The target is a RidA family protein from Gammaproteobacteria, or possibly one domain of it, and the starting design is a 68-residue minibinder.

Target sequence: MNIGRHQTNERTSQVVVYNNVAYLCGQVAANADADITEQTKTMLAKVDALLDSVGSDRTRLLSATIFLKTMDDFAAMNSVWEQWLSAGHAPARACVQAAMARPELLVEISVTAAC

Starting design: DIYEYYFYDPEFRRFVAERRGLDPEEVEPDEFDYDDDGNPLLFYELKNGFYVVATAQVVEAFIAELAQ

In silico complex, binder last:
Amino acid sequence: MNIGRHQTNERTSQVVVYNNVAYLCGQVAANADADITEQTKTMLAKVDALLDSVGSDRTRLLSATIFLKTMDDFAAMNSVWEQWLSAGHAPARACVQAAMARPELLVEISVTAAC
Amino acid sequence: DIYEYYFYDPEFRRFVAERRGLDPEEVEPDEFDYDDDGNPLLFYELKNGFYVVATAQVVEAFIAELAQ
Repeated sequence: MNIGRHQTNERTSQVVVYNNVAYLCGQVAANADADITEQTKTMLAKVDALLDSVGSDRTRLLSATIFLKTMDDFAAMNSVWEQWLSAGHAPARACVQAAMARPELLVEISVTAAC
Repeated sequence: DIYEYYFYDPEFRRFVAERRGLDPEEVEPDEFDYDDDGNPLLFYELKNGFYVVATAQVVEAFIAELAQ
């Protein structure tokens, strides 16, 4: 068995590694009282930190699902996303509207990456 | 708090920047925080308004290098 589990509690692991793929726990903003631009930035910084913890980075993204509380934030979120990406390394992405776990959260992301 | 100490340490700031291929002069301490499980998140702000987060793992790696 070669499943690696990192930062595991009773409910989740922050990263699960299997067959050279990292599956990240859903990430939300560190600054939930901020606007969509800042929430997206701190969310993506947390993604970077988890990728780094397993020897990956944003050039190795495979898939990303982005959940938005309101689609009114789509353009602003995309502006941050496109700046954050490594040129030519966009993952397979979905972006959908969803109810968030807490009302102040505007965005969440689920990521897989090669590692 | 040991994590807060290193958050403001210039040598740790350099370690964080170099780990990410960044110029240490462009990486500024922004906010020290904890996630829902109590793990430290050391946020540094870049000149372009984006962030780099150092975690407990990165602090421990730095301390291990000092012991060399």

The binder lays its third strand along a target helix. From that strand, G49 makes a backbone hydrogen bond to the target's K41, and F50 rests among the target's K41, V80, Q83 and W84. Binder Y51 hydrogen-bonds to target E38 and lies against K41 and T42, while binder V53 covers target A45 and A49. From the second strand, F43 meets the target's A30 and T42. Farther out, binder R19 forms a salt bridge with target D52, binder D37 hydrogen-bonds to target N9, and binder Q57 leans on target S53.

All structures and outcomes here are computed by a model, not measured. Each trial edits the binder and is compared with the baseline, the best design up to that point.

What does D33L do, replacing a first-strand aspartate that only grazes the target's A30?

Prediction: The design ranks higher, and L33 enters the baseline. The leucine settles against A30. An alanine offers no partner for a charge, so a nonpolar side chain probably suits this spot better.

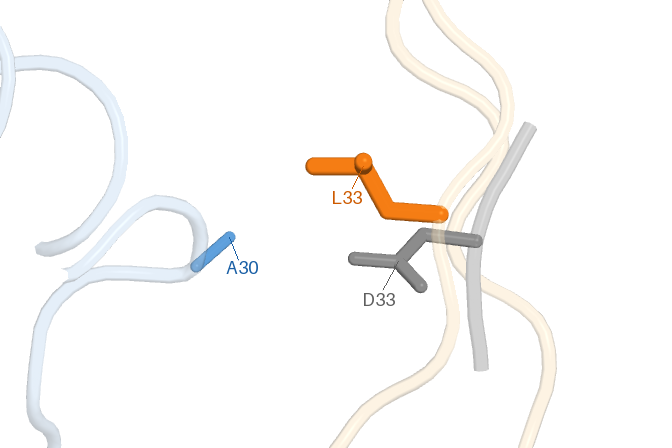
D33L beside target A30, with the old side chain in gray, the new one in orange and target residues in blue. Each close-up shows one of several predicted models, with close polar atoms joined by dashes; only those that persist from model to model count as bonds in the text.

What comes of E25D/E31K/T55F? Binder E25, in a loop, and E31, on the first strand, have no lasting target contact, and loop residue T55 just brushes the target's A49.

Prediction: Predicted affinity rises, and all three edits are carried forward. K31 forms a salt bridge with target E38, F55 lies on target A49 and L50, and D25 stays clear. Binder Y51 also gains packing with target E38, and binder V53 with target K46. Either the charge pairing or the added nonpolar contact could help, but this trial cannot separate them.

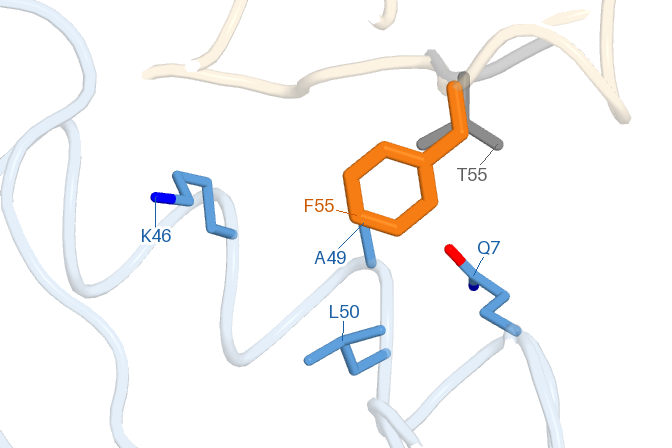
T55F with target Q7, K46, A49 and L50.

How does F43N fare, given that this second-strand phenylalanine now covers the target's A30, T42 and A45?

Prediction: It ranks far lower, and the model cannot place the binder with confidence. Asparagine is smaller and polar, so it probably leaves this patch of small side chains without nonpolar cover.

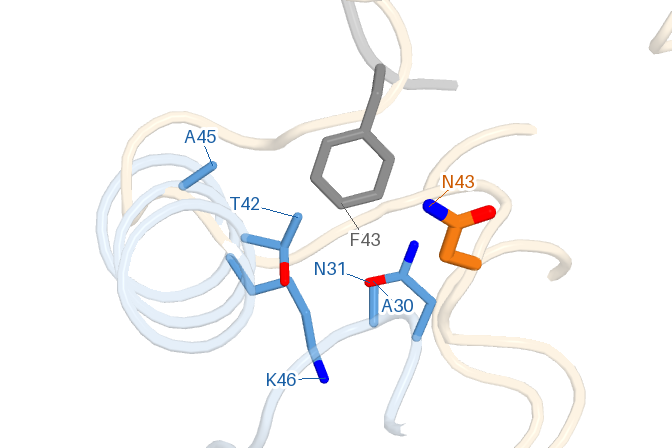
F43N, overlaid on the baseline pose, with target A30, N31, T42, A45 and K46.

What happens with F50W, which enlarges the third-strand ring lying among the target's K41, V80, Q83 and W84?

Prediction: The variant is a poorer predicted binder. Tryptophan meets the same target residues, and binder L41 gains packing with target K46, so the contacts do not explain the drop. The larger ring may simply fit less comfortably.

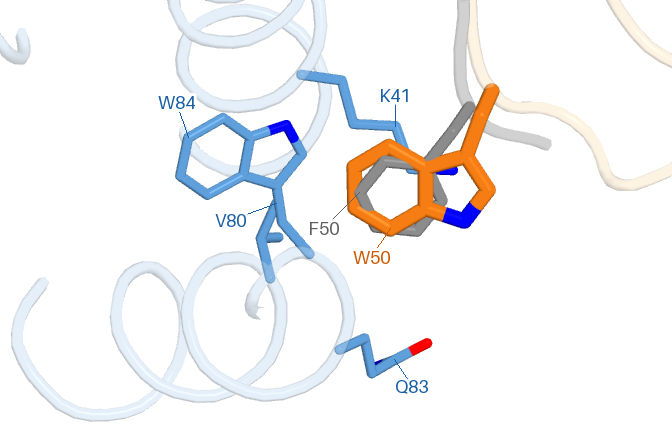
F50W with target K41, V80, Q83 and W84.

What is the effect of Y51D? This third-strand tyrosine hydrogen-bonds to the target's E38 and rests on E38, K41 and T42.

Prediction: The modelled interface deteriorates sharply, leaving no reliable pose. Aspartate lacks the ring's reach and surface, and it would bring a negative charge near E38.

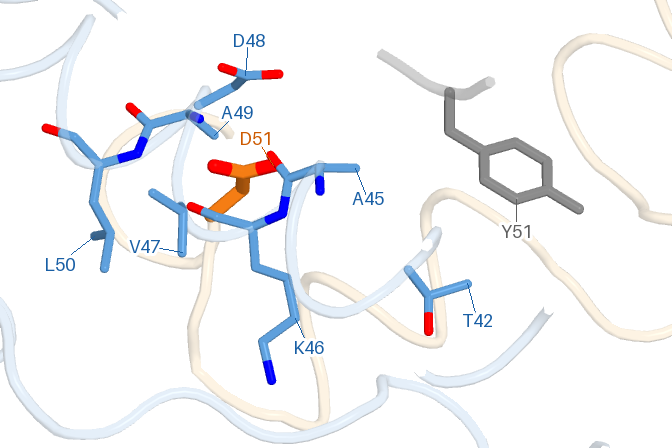
Y51D, overlaid on the baseline pose, with target T42, A45, K46, V47, D48, A49 and L50.

What follows from G49D, at the third-strand glycine whose backbone hydrogen-bonds to the target's K41?

Prediction: The design ranks far lower and has no dependable placement. The close backbone approach may leave little room for a side chain, or may need a conformation that glycine adopts most easily.

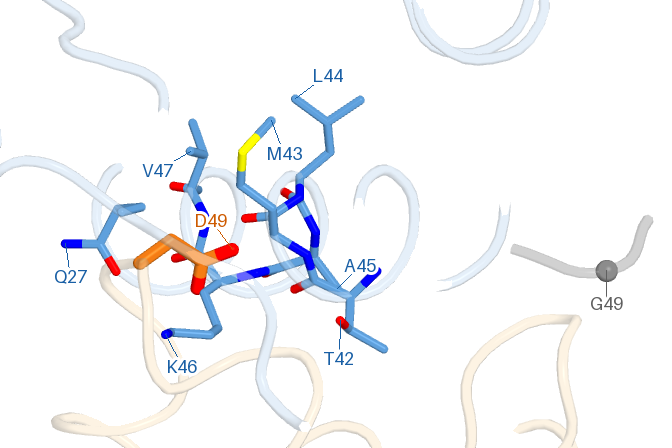
G49D, overlaid on the baseline pose, with target Q27, T42, M43, L44, A45, K46 and V47.

How does D9S/L33E/F55T compare? Binder loop residue D9 has no stable target contact, L33 sits on target A30, and F55 covers target A49 and L50.

Prediction: Predicted affinity falls. S9 stays away from the target, E33 only skims A30 and N31, and T55 hardly reaches A49. Target K46 loses its packing with binder V53 and gains some with binder L41. An acid at position 33 plausibly undoes the earlier gain from leucine, though no edit is isolated here.

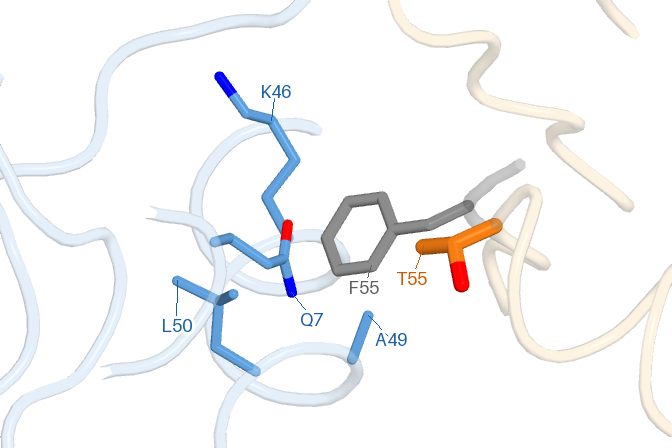
F55T with target Q7, K46, A49 and L50.

What about Y51K, which puts a positive charge in place of the ring that contacts the target's E38, K41 and T42?

Prediction: The edit is predicted to be very harmful, and the binding pose becomes uncertain. Lysine could in principle pair with E38, but it would also be near K41. With both charges faring badly, the likelier common cause is loss of the broad tyrosine ring.

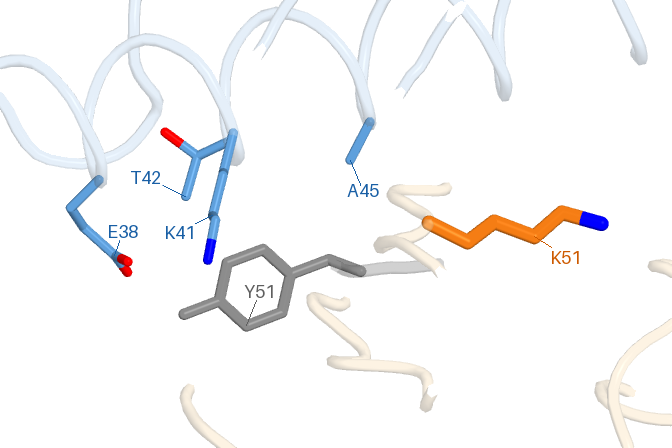
Y51K, overlaid on the baseline pose, with target E38, K41, T42 and A45.

What does R19V do to the second helix, where the arginine forms a salt bridge with the target's D52?

Prediction: The edit is predicted to be harmless, with no clear gain, so the baseline keeps R19. Valine scarcely touches D52, but the binder's R20 takes up the salt bridge, which may compensate.

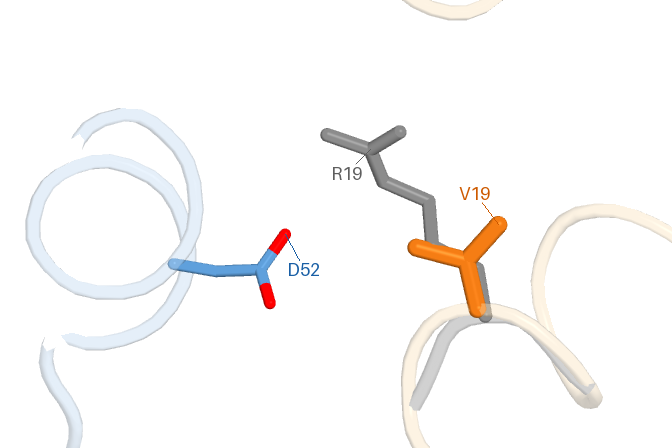
R19V with target D52.

How does the design respond to F50D, placing an acid where the ring lies against the target's K41, V80, Q83 and W84?

Prediction: It ranks lower. Aspartate hydrogen-bonds to Q83 but gives up the ring's packing, and that polar contact apparently does not repay the loss. Together with the tryptophan result, this suggests a site that prefers a nonpolar group of about phenylalanine's size.

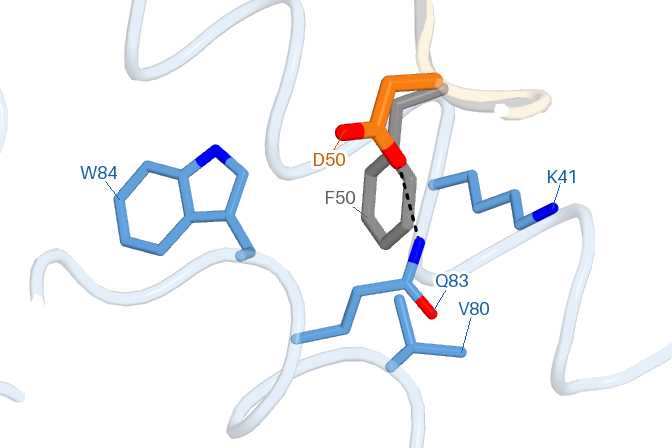
F50D with target K41, V80, Q83 and W84.

What comes of K31R/G49A/Y51W? In the baseline, K31 pairs with target E38, the G49 backbone bonds to target K41, and Y51 contacts target E38, K41 and T42.

Prediction: The variant is a much poorer predicted binder, with no trustworthy pose. Each edit looks conservative, but each adds bulk. Alanine may crowd the backbone approach, and tryptophan lacks tyrosine's hydroxyl, yet the loss cannot be assigned to any one edit.

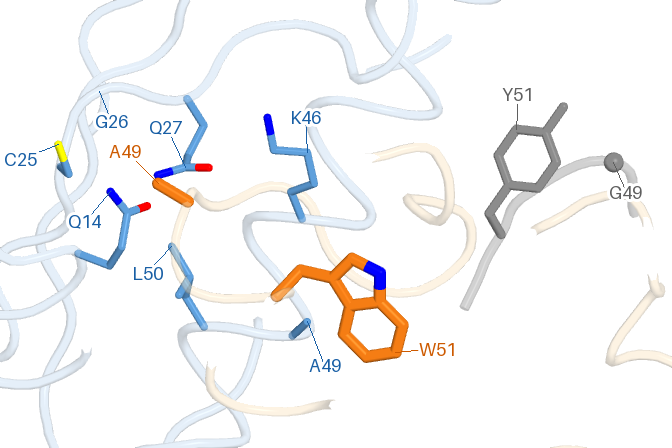
Y51W and G49A, overlaid on the baseline pose, with target Q14, C25, G26, Q27, K46, A49 and L50.

What does F55T do by itself, removing the loop ring that covers the target's A49 and L50?

Prediction: The ranking is about the same, and F55 stays in the baseline. Threonine makes only glancing contact with A49, while binder L41 gains packing with target K46. The ring therefore seems dispensable. This points to E31K, or possibly E25D, for the gain from E25D/E31K/T55F, and toward L33E, or possibly D9S, for the loss from D9S/L33E/F55T.

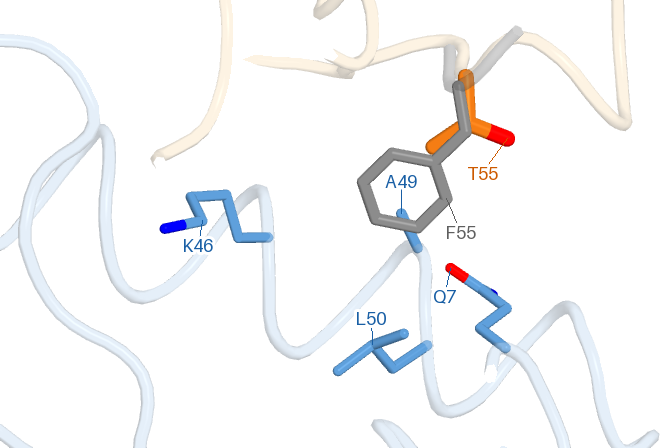
F55T with target Q7, K46, A49 and L50.

What is the effect of L41E, at a second-strand leucine that lightly touches the target's A30 and K46?

Prediction: Predicted affinity falls steeply, and the model finds no convincing pose despite the possible charge partner in K46. Such light contacts do not account for so large a loss. Leucine may support the binder's own fold, or a charge may be costly to bury here.

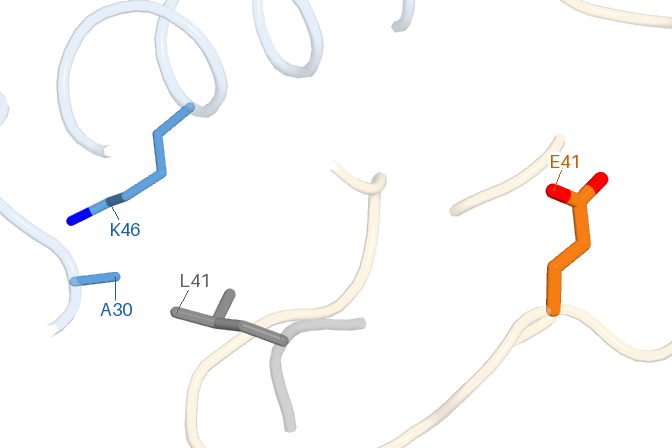
L41E, overlaid on the baseline pose, with target A30 and K46.

How does R19W/L33F/F50N fare? Binder R19 pairs with target D52, L33 rests on target A30, and F50 lies among target K41, V80, Q83 and W84.

Prediction: The design ranks far lower. W19 hydrogen-bonds to D52 and lies against it, F33 covers A30 and N31, and N50 trades the ring's packing for a hydrogen bond to Q83. Binder D30 also comes close to the like-charged target E38. The similarity to F50D makes F50N a likely contributor, but the other changes may share in the loss.

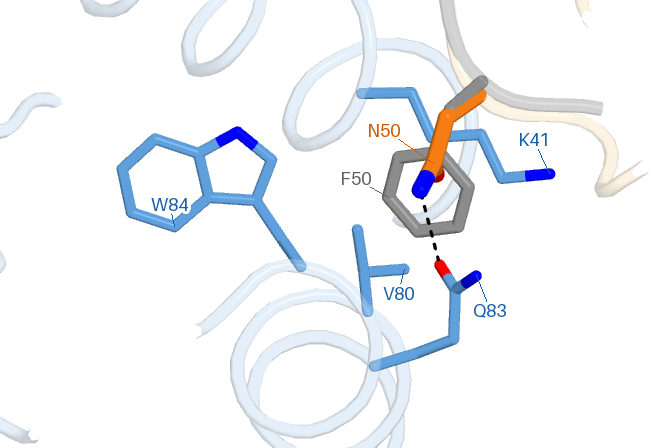
F50N with target K41, V80, Q83 and W84.

What happens with Y51H, a smaller ring in place of the tyrosine that bonds to the target's E38 and lies on E38, K41 and T42?

Prediction: The modelled interface deteriorates, though less than with aspartate or lysine. Histidine loses the hydrogen bond and only brushes target E38, K41, T42 and A45, while binder R20 gains a salt bridge with target D52. A ring seems to help preserve the pose, with tyrosine's length and hydroxyl completing the fit.

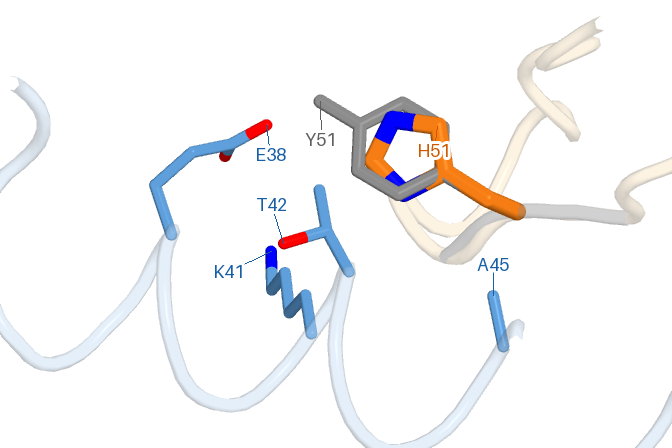
Y51H with target E38, K41, T42 and A45.

What does D36E do, lengthening a loop acid that forms a salt bridge with the target's R102?

Prediction: The edit is predicted to be helpful, and E36 joins the baseline. The bridge to R102 remains, and binder R20 gains one with target D52. The extra methylene may let the acid meet R102 with less strain. The R20 bridge is a weaker explanation, since it also appears with R19V and Y51H without a net gain.

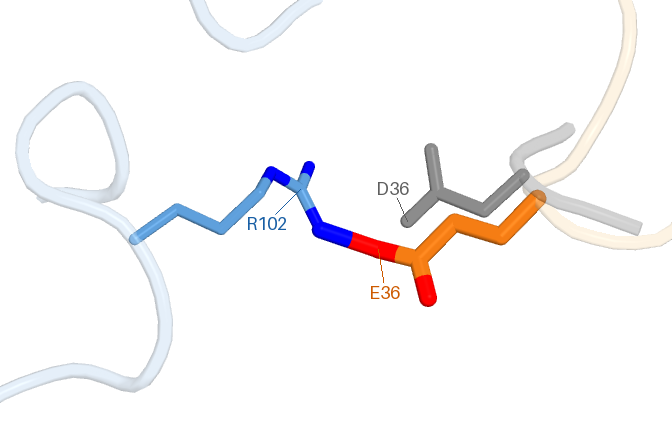
D36E with target R102.

What follows from E60L, at a third-helix glutamate with no persistent target contact?

Prediction: The variant ranks far lower, and its placement becomes unreliable. No lost target contact explains this. The effect may be indirect, perhaps through the way this helix sits against the rest of the binder.

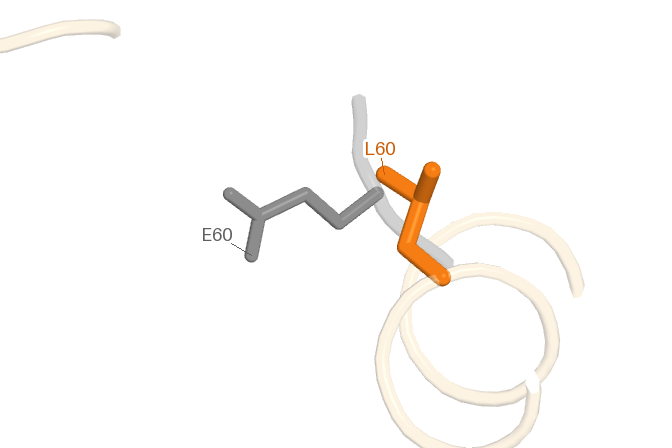
E60L, overlaid on the baseline pose, with no target residue near enough to draw.

How does V16I/F43L/V52I compare? Binder V16, on the second helix, and V52, on the third strand, make no regular target contact, while F43 covers target A30, T42 and A45.

Prediction: Predicted affinity is essentially unchanged, and the baseline stands. L43 packs only against T42, I52 grazes A45, and I16 stays clear. Binder L41 now rests on target A30 and binder Q57 on target Q7, while the R20 contacts with target D52 and the K31 bridge to target E38 are lost. Leucine seems tolerable at position 43 in this combination, perhaps because its neighbors cover some of the vacated surface.

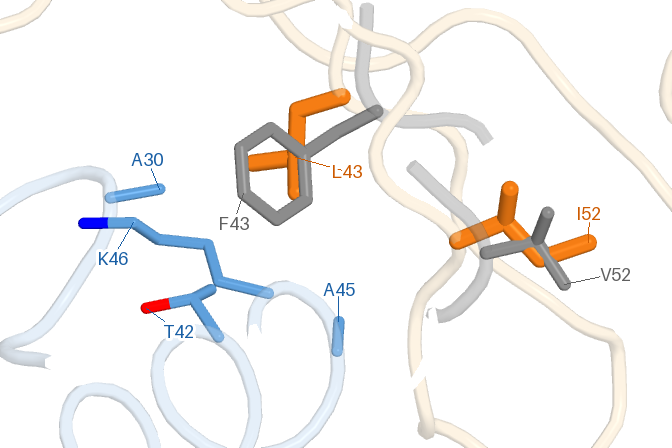
F43L and V52I with target A30, T42, A45 and K46.

And what of F43T, putting a short, branched side chain where the ring meets the target's A30, T42 and A45?

Prediction: The edit is predicted to be severely harmful, and the model settles on no clear pose. Threonine, like asparagine, is small and polar. Set beside the leucine variant, these results suggest that the position needs nonpolar bulk, though not necessarily a ring.

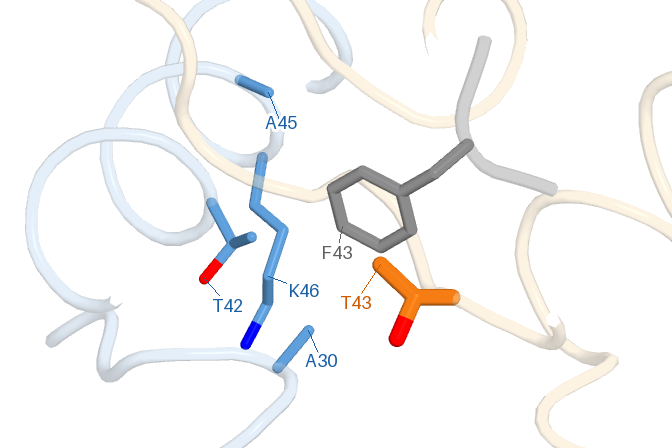
F43T, overlaid on the baseline pose, with target A30, T42, A45 and K46.

The best design overall carries E25D/E31K/D33L/D36E/T55F. It ranks far higher than the starting design, and its interface is predicted with confidence.

Final design: DIYEYYFYDPEFRRFVAERRGLDPDEVEPDKFLYDEDGNPLLFYELKNGFYVVAFAQVVEAFIAELAQ

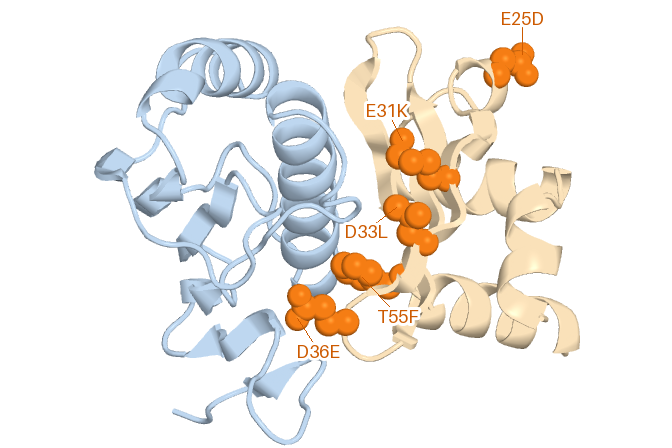
The whole final complex, with the target in pale blue, the binder in pale orange and side chains that differ from the start as orange spheres.

What does this target want from a binder? The predictions favor a closely fitted strand along the target helix bearing E38, K41, T42 and A45. On the binder, that means glycine at 49 for the backbone bond to target K41, phenylalanine at 50 against target V80, Q83 and W84, and tyrosine at 51 to combine packing with a hydrogen bond to target E38. Beside these, they favor a large nonpolar residue at 43, and leucines at 33 and 41 near target A30.

Around this core, the predictions favor complementary charges: glutamate at binder position 36 for target R102, an arginine at 19 or 20 for target D52, and probably lysine at 31 for target E38, although that edit is never tested alone. Position 55 accepts either phenylalanine or threonine.

They weigh against small polar residues at binder positions 43 and 50, tryptophan at 50, acids at 33, 41 and 49, and either charge or histidine at 51. They also favor keeping the binder's E60 over leucine, even though it makes no lasting contact with the target.